Interviewer: The target is Acyl-CoA synthetase (AMP-forming)/AMP-acid ligases II, from Planctomycetota, possibly just one domain: MDNKELLDALKKAQLVGSKDEISKEHDQLAHWVSQVAPLLLDSDEHYTTFMNAAGKAMARTSTDATIENINIMRSTVESAIVQLESDG

The starting minibinder has 87 residues: MEEEEEEKSKLSKEDRNEIFKEIKEEFKEMMKDFEEIDELLDKLDEKEGIEEEERVEIKEAFFQEFGKELKKNVKELKEELEEEHKQ

Folding the sequences together gives this model.
């Protein structure tokens, strides 16, 4: 997969991750995680950060803790996008 | 269009779609396992009591192991698909 296709896929996943359903419904969160995880596999740092936050978000029943970790996941996706745009 | 031969990804679009499909199936199974773990933890809480933090730690540990196994399984699938294309 070339970087343009990867970048396009990450940007689409970023839009999905910005929706309120991600913080309100576990099946929507799980779907988003399944969409993003394969896109980060080649970057150990982003994959580890994203999956760590995903595990915390999915393991908690508290809305505040879940939102905090979802925001970490969103930032990780954004960081991956920025890095790919810089790598050129 | 030329592919980057320096990249690990020598896979076709169809191969990448197969990997995506496999990952989605693994997440679907993981979500079922998560629900089963919640049911077991509910029973344990009923009998012995467990703290919310302990419950969260157990679920986090399960997800962390899932994340490691997913990465390993995808690596193995990529290697199998690349081997098929050498033949």
């Amino acid at each position: 997969m070339d970087n343009k296709e990867l970048l396009d896929a990450l940007k689409k996943a970023q839009l999905v991750g910005s929706k309120d359903e991600i913080s309100k419904e576990h099946d929507q969160l799980a779907h988003w995680v399944s969409q993003v995880a394969p896109l980060l596999l080649d970057s150990d740092e982003h994959y580890t950060t994203f999956m760590n936050a995903a595990g915390k978000a999915m393991a908690r029943t508290s809305t505040d803790a879940t939102i905090e970790n979802i925001n970490i996941m969103r930032s990780t996706v954004e960081s991956a996008i920025v890095q790919l745009e810089s790598d050129g | 269009m030329e592919e980057e031969e320096e990249e690990k990804s020598k896979l076709s679009k169809e191969d990448r779609n197969e990997i995506f499909k496999e990952i989605k199936e693994e997440f679907k199974e993981m979500m079922k396992d998560f629900e089963e773990i919640d049911e077991l933890l509910d029973k344990l809480d009923e009998k012995e009591g467990i703290e919310e933090e302990e419950r969260v730690e157990i679920k986090e540990a399960f997800f962390q192991e899932f994340g490691k196994e997913l990465k390993k399984n995808v690596k193995e699938l990529k290697e199998e698909l690349e081997e098929e294309h050498k033949q």

Where do they meet?

Designer: The complexes are modelled, so every structure and outcome is a prediction rather than a measurement. The binder's first helix lays Phe20, Phe27, Met31 and Phe34 along a largely nonpolar target surface that includes Ala30, Pro38, Leu39 and Met58. Its second helix covers target Leu41, Tyr47 and the stretch from Met51 to Thr61.

Interviewer: What does Asp38 to Lys do in the binder's first helix?

Designer: It is predicted to boost binding, and becomes the current lead. Aspartate has no stable contact, whereas lysine hydrogen bonds to target His26, probably thanks to its longer reach. Binder Lys24 and Phe27 also gain packing on target Pro38, though some other contacts go.

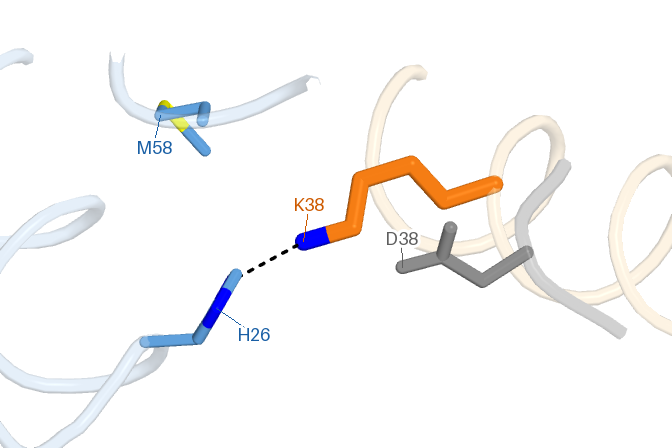
Asp38 to Lys near target His26 and Met58, with the old binder overlaid on the new pose: old side chain gray, new orange, target residues blue. In every panel, a dashed line is a polar contact in that particular model; the text counts only contacts that most of the models share.

Interviewer: And Glu60 to Ile, in the second helix?

Designer: Predicted affinity holds level, so the lead stays. Isoleucine keeps the packing on target Lys56 and adds Ala59, without evident benefit.

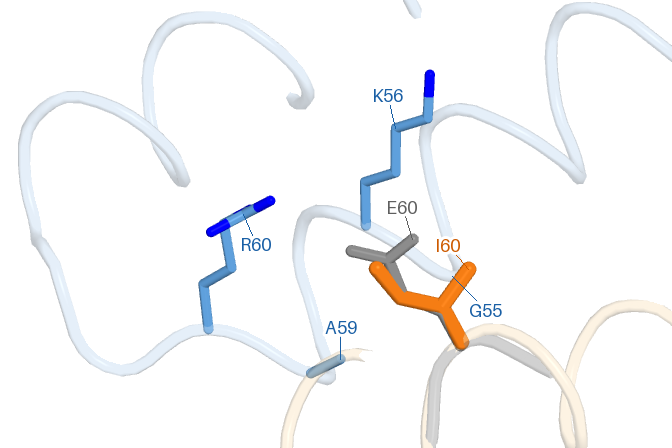
Glu60 to Ile beside target Lys56, Ala59 and Arg60.

Interviewer: What about Glu35 to His, in the first helix?

Designer: It is predicted to be harmless, but isn't kept. Glutamate only grazes target Ala30 and Met58, and histidine makes no lasting contact, so little seems at stake.

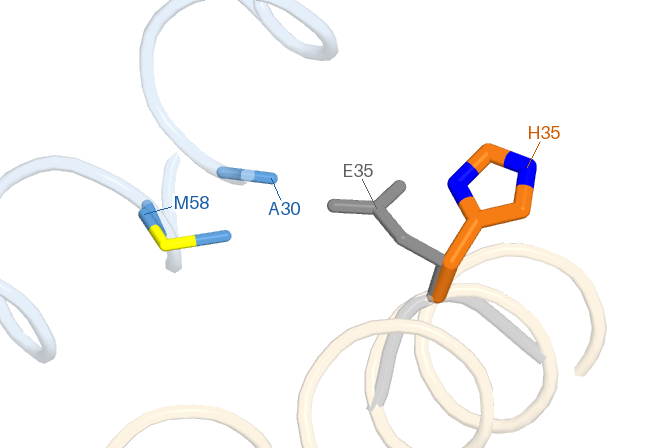
Glu35 to His near target Ala30 and Met58.

Interviewer: How does Lys38 to Gln fare?

Designer: It ranks far worse, and the model cannot place the binder reliably. Glutamine can hydrogen bond, but it is shorter and uncharged, and may fail to replace lysine at target His26.

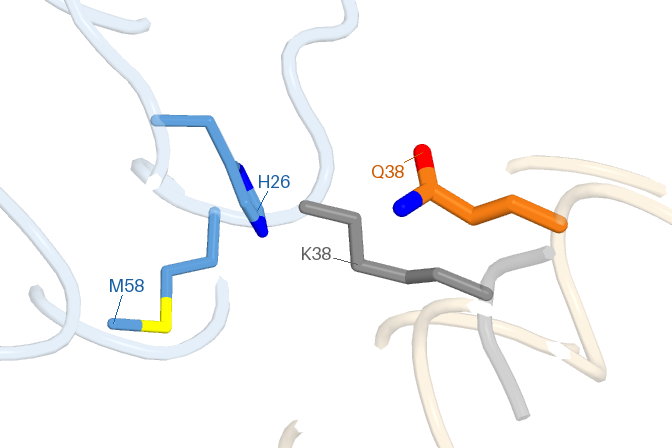
Lys38 to Gln with target His26 and Met58.

Interviewer: Suppose Lys38 to Arg comes with Glu60 to Gln and Gln64 to Ala in the second helix?

Designer: Predicted affinity falls. Arginine keeps the hydrogen bond to target His26 and packs against it too. However, binder position 60 loses its packing on target Lys56, and position 64 its faint contact with target Asn52. No single replacement can be blamed.

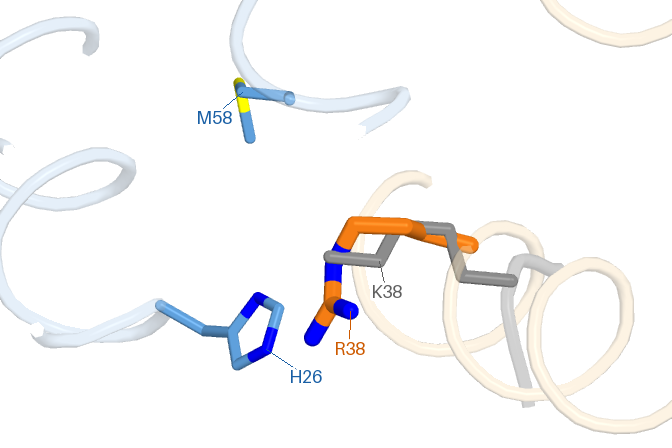
Lys38 to Arg with target His26 and Met58.

Interviewer: What happens with Phe20 to Ala, in the first helix?

Designer: That variant is far less likely to bind, by the model, and has no dependable placement. The phenylalanine ring covers target Met1, Pro38 and Leu39, a nonpolar patch presumably too broad for alanine's methyl group.

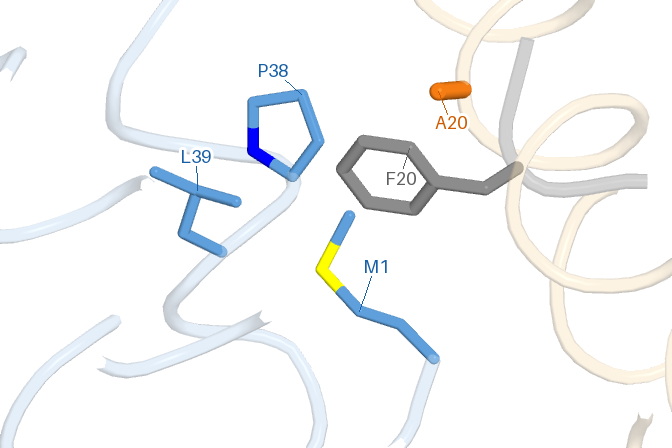
Phe20 to Ala, overlaid on the earlier pose, with target Met1, Pro38 and Leu39.

Interviewer: And Glu60 to Leu?

Designer: It is predicted to diminish binding, although leucine retains target Lys56 and adds Gly55. Losing the charge cannot be the whole reason, since isoleucine is tolerated. Shape may matter, but the contacts don't settle it.

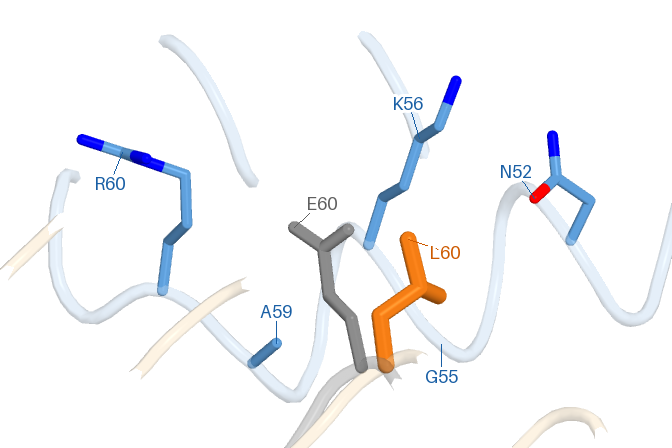
Glu60 to Leu beside target Gly55, Lys56 and Arg60.

Interviewer: What of Asn17 to His, early in the first helix?

Designer: It ranks about the same, leaving the lead unchanged. Either side chain merely brushes target Glu5.

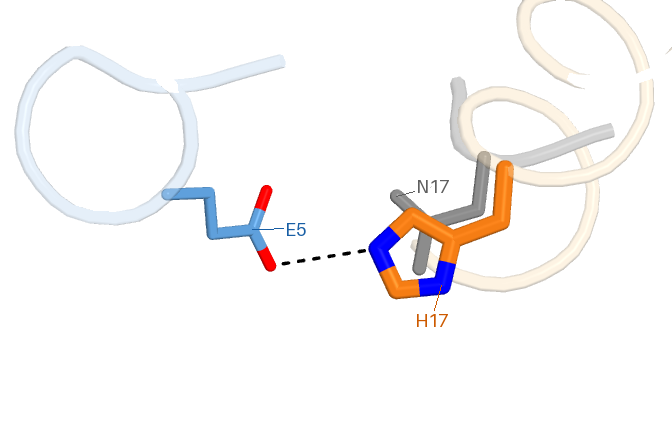
Asn17 to His near target Glu5.

Interviewer: How about Phe27 to Leu and Met31 to Leu in that helix, with Glu51 to Ser in the loop?

Designer: Predicted affinity falls sharply. Phe27 rests against target Ser34, Ala37, Pro38, Leu41 and Tyr47, while leucine only skims Val33 and Ser34. Binder position 31 keeps target Ala30 and Met58 but loses Val33 and Ser34. Binder position 51 has no steady contact either way, though nearby Glu53 loses its salt bridge to target Arg60. Thinner packing is a plausible cause, but the replacements aren't separated.

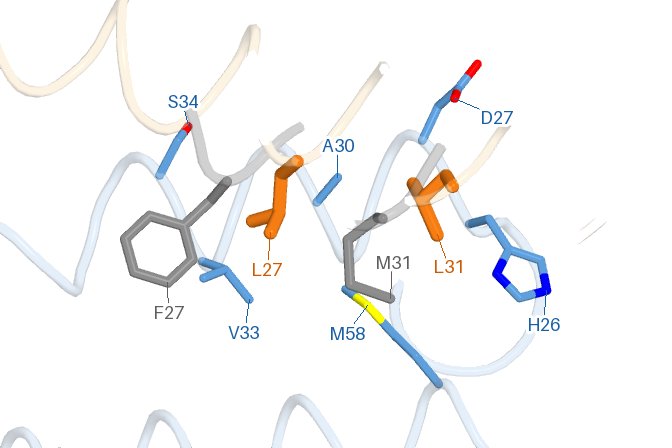
Phe27 to Leu and Met31 to Leu, with the old binder overlaid on the new pose, near target Ala30, Val33, Ser34 and Met58.

Interviewer: And Phe34 to Val, further along?

Designer: It is predicted to be very harmful. Phenylalanine packs against target Met58, which the short valine apparently cannot reach. Across in the second helix, binder Phe63 trades target Met51 and Ala54 for Ala59, and binder Gly67 loses its backbone hydrogen bond to target Tyr47.

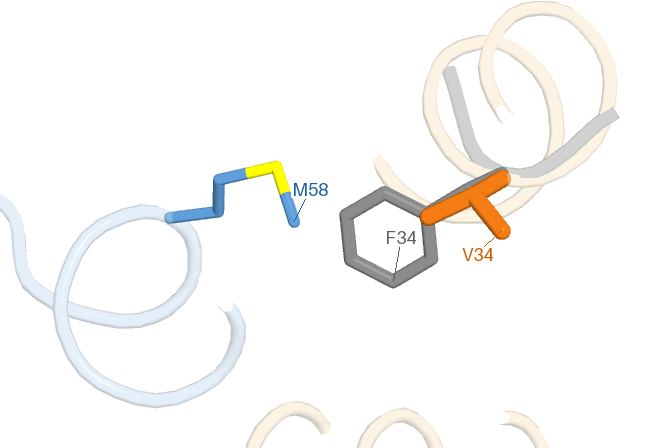
Phe34 to Val beside target Met58.

Interviewer: What do Val56 to Tyr, Lys59 to Ile and Phe63 to Leu do in the second helix?

Designer: Together they rank far worse, with no convincing complex. In the lead, Val56 meets target Ala59 and Arg60, Lys59 hydrogen bonds to the backbone of target Ala59, and Phe63 lies over target Met51, Ala54 and Gly55. Crowding, a missing hydrogen bond or loss of the flat ring could each contribute.

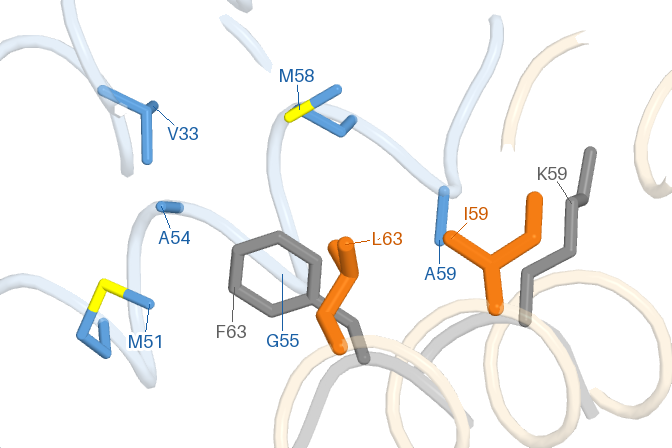
Phe63 to Leu and Lys59 to Ile, overlaid on the earlier pose, near target Met51, Ala54, Gly55 and Ala59.

Interviewer: And Lys24 to Phe, Met31 to Val and Phe63 to Val, spanning both helices?

Designer: The model makes binding much less likely and leaves the binder's position uncertain. In the lead, Lys24 touches target Pro38, Met31 spans target Ala30 and Met58, and Phe63 covers target Ala54 and Gly55. The valines may leave gaps, though the individual effects are unknown.

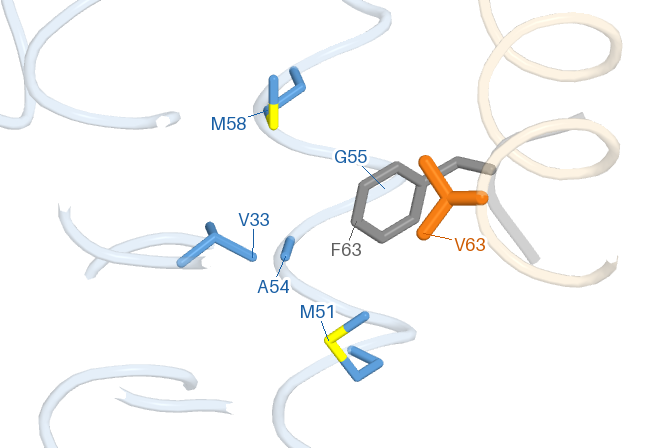
Phe63 to Val, overlaid on the earlier pose, near target Met51, Ala54 and Gly55.

Interviewer: What about Gly67 to Ala, in the second helix?

Designer: Predicted affinity rises, making this the current lead. The backbone hydrogen bond to target Tyr47 remains, and the added methyl packs against target Met51. Alanine also favors helices more than glycine does, which may help.

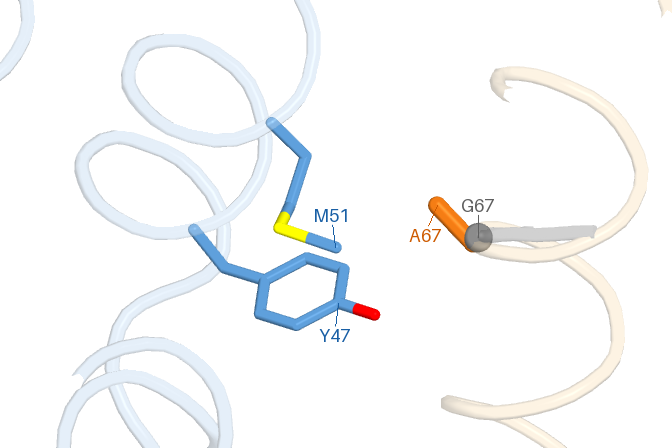
Gly67 to Ala beside target Tyr47 and Met51.

Interviewer: How do Lys8 to Met, Lys24 to Arg and Phe66 to Met fare?

Designer: They are predicted to be helpful together, and all join the current lead. In the first helix, Arg24 keeps target Pro38 and also reaches Gln35. Binder positions 8, in the opening loop, and 66, in the second helix, have no stable target contact before or after. Binder Lys59 loses its hydrogen bond to target Ala59. Arginine's broader contact might explain the gain, but it isn't isolated.

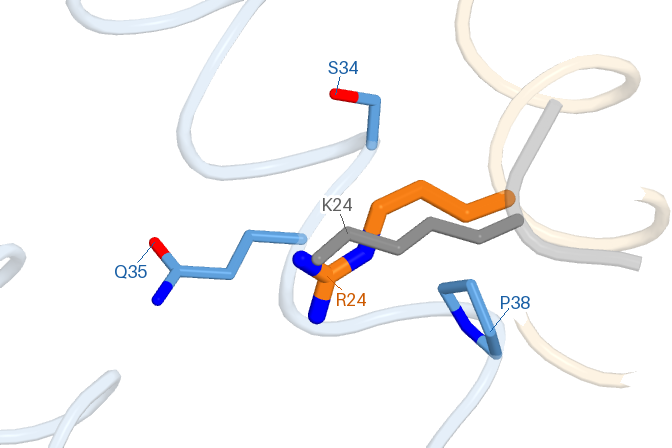
Lys24 to Arg with target Ser34, Gln35 and Pro38.

Interviewer: And Glu2 to Asp, Glu4 to Val and Glu5 to Leu, in the binder's opening loop?

Designer: This variant ranks worse. None of these positions engages the target, before or after. Distant binder Lys75 loses its hydrogen bond to the backbone of target Leu41, but the contacts don't reveal why.

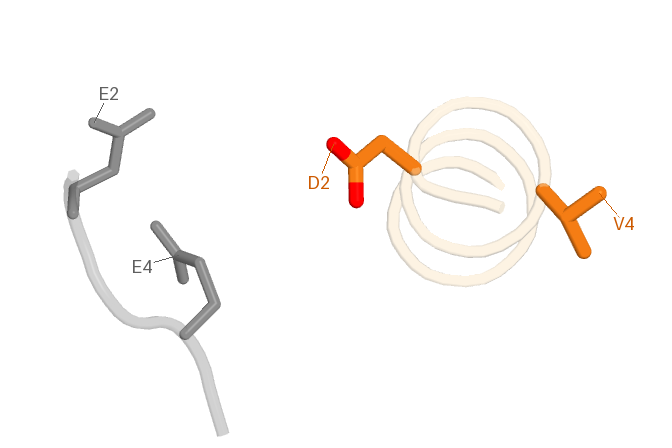
Glu2 to Asp and Glu4 to Val, with the old binder overlaid on the new pose and no target residue close enough to draw.

Interviewer: What does Lys71 to Arg do in the second helix?

Designer: It is predicted to diminish binding greatly. Arginine preserves the salt bridge to target Asp44 and packing on Tyr47, but loses Leu41. Binder Lys75 also lets go of target Leu41 and Asp44, and binder Met30 of target Met51. The charge is unchanged, so the bulkier tip may be disturbing the fit.

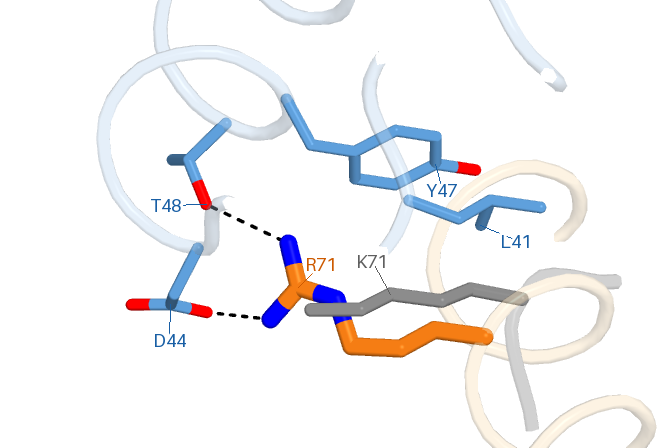
Lys71 to Arg among target Leu41, Asp44 and Tyr47.

Interviewer: What about Arg24 to Glu and Lys38 to Arg, with Lys75 to Tyr in the second helix?

Designer: The combination is predicted to be harmful. Glu24 keeps target Pro38 but loses Gln35. Arg38 holds target His26 but lacks the hydrogen bond that the lead's lysine now makes to the backbone of target Met58. Tyr75 gives up the hydrogen bond to target Leu41 and salt bridge to Asp44. Binder Phe27 also shifts its packing, so several causes are possible.

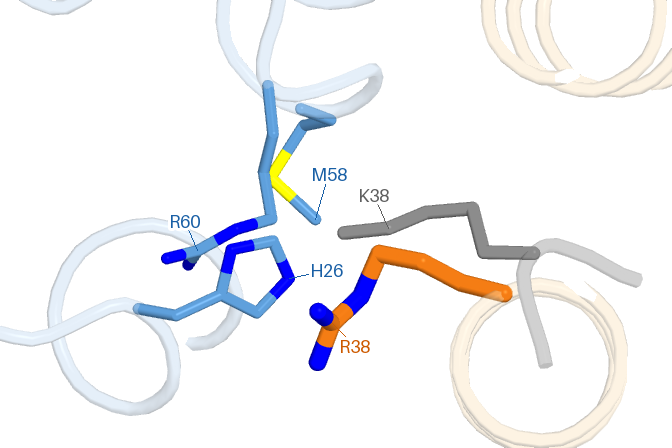
Lys38 to Arg near target His26, Met58 and Arg60.

Interviewer: And Glu35 to Val?

Designer: Predicted affinity is essentially unchanged, and the lead stands. Glutamate grazes target His26 and Met58, and valine only Met58. Binder Lys38 loses its hydrogen bonds to both without apparent cost, so those bonds may not fully explain lysine's advantage.

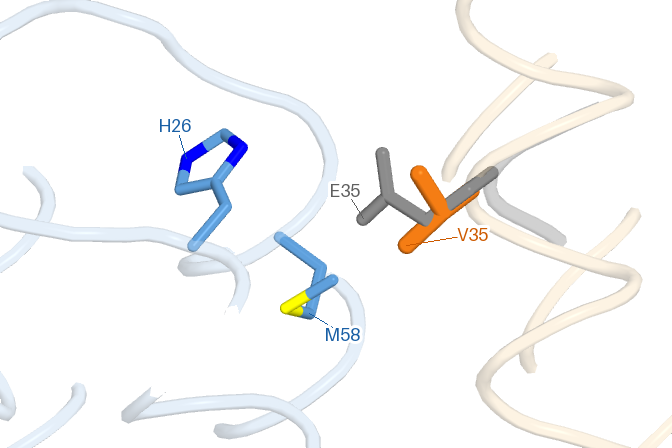
Glu35 to Val near target His26 and Met58.

Interviewer: Which design is best overall?

Designer: The one carrying Asp38 to Lys, Gly67 to Ala, Lys8 to Met, Lys24 to Arg and Phe66 to Met. It ranks far better than the start, with a confidently predicted interface: MEEEEEEMSKLSKEDRNEIFKEIREEFKEMMKDFEEIKELLDKLDEKEGIEEEERVEIKEAFFQEMAKELKKNVKELKEELEEEHKQ

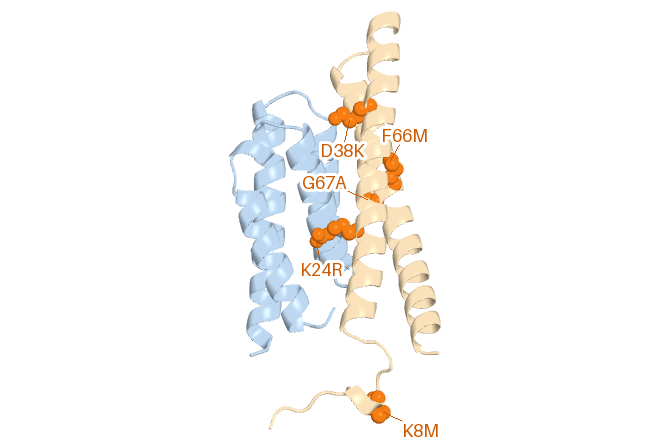
The final complex, with the target pale blue, the binder pale orange and side chains that differ from the start as orange spheres.

Interviewer: What does this target want from a binder?

Designer: The predictions favor a core of large nonpolar side chains, with binder Phe20 over target Pro38 and Leu39, and binder Phe34 on target Met58. Combined replacements suggest keeping binder Phe27, Met31 and Phe63 too. At binder position 67, alanine beats glycine beside target Met51.

Around that core, they favor binder Lys38 near target His26 and binder Lys71 at target Leu41 and Asp44, with less direct support for binder Arg24 and Lys75. Binder positions 17 and 35 tolerate the replacements tried, while 60 accepts isoleucine but not leucine. The predictions argue against shrinking the core side chains, or assuming that glutamine at 38 or arginine at 71 can stand in for lysine.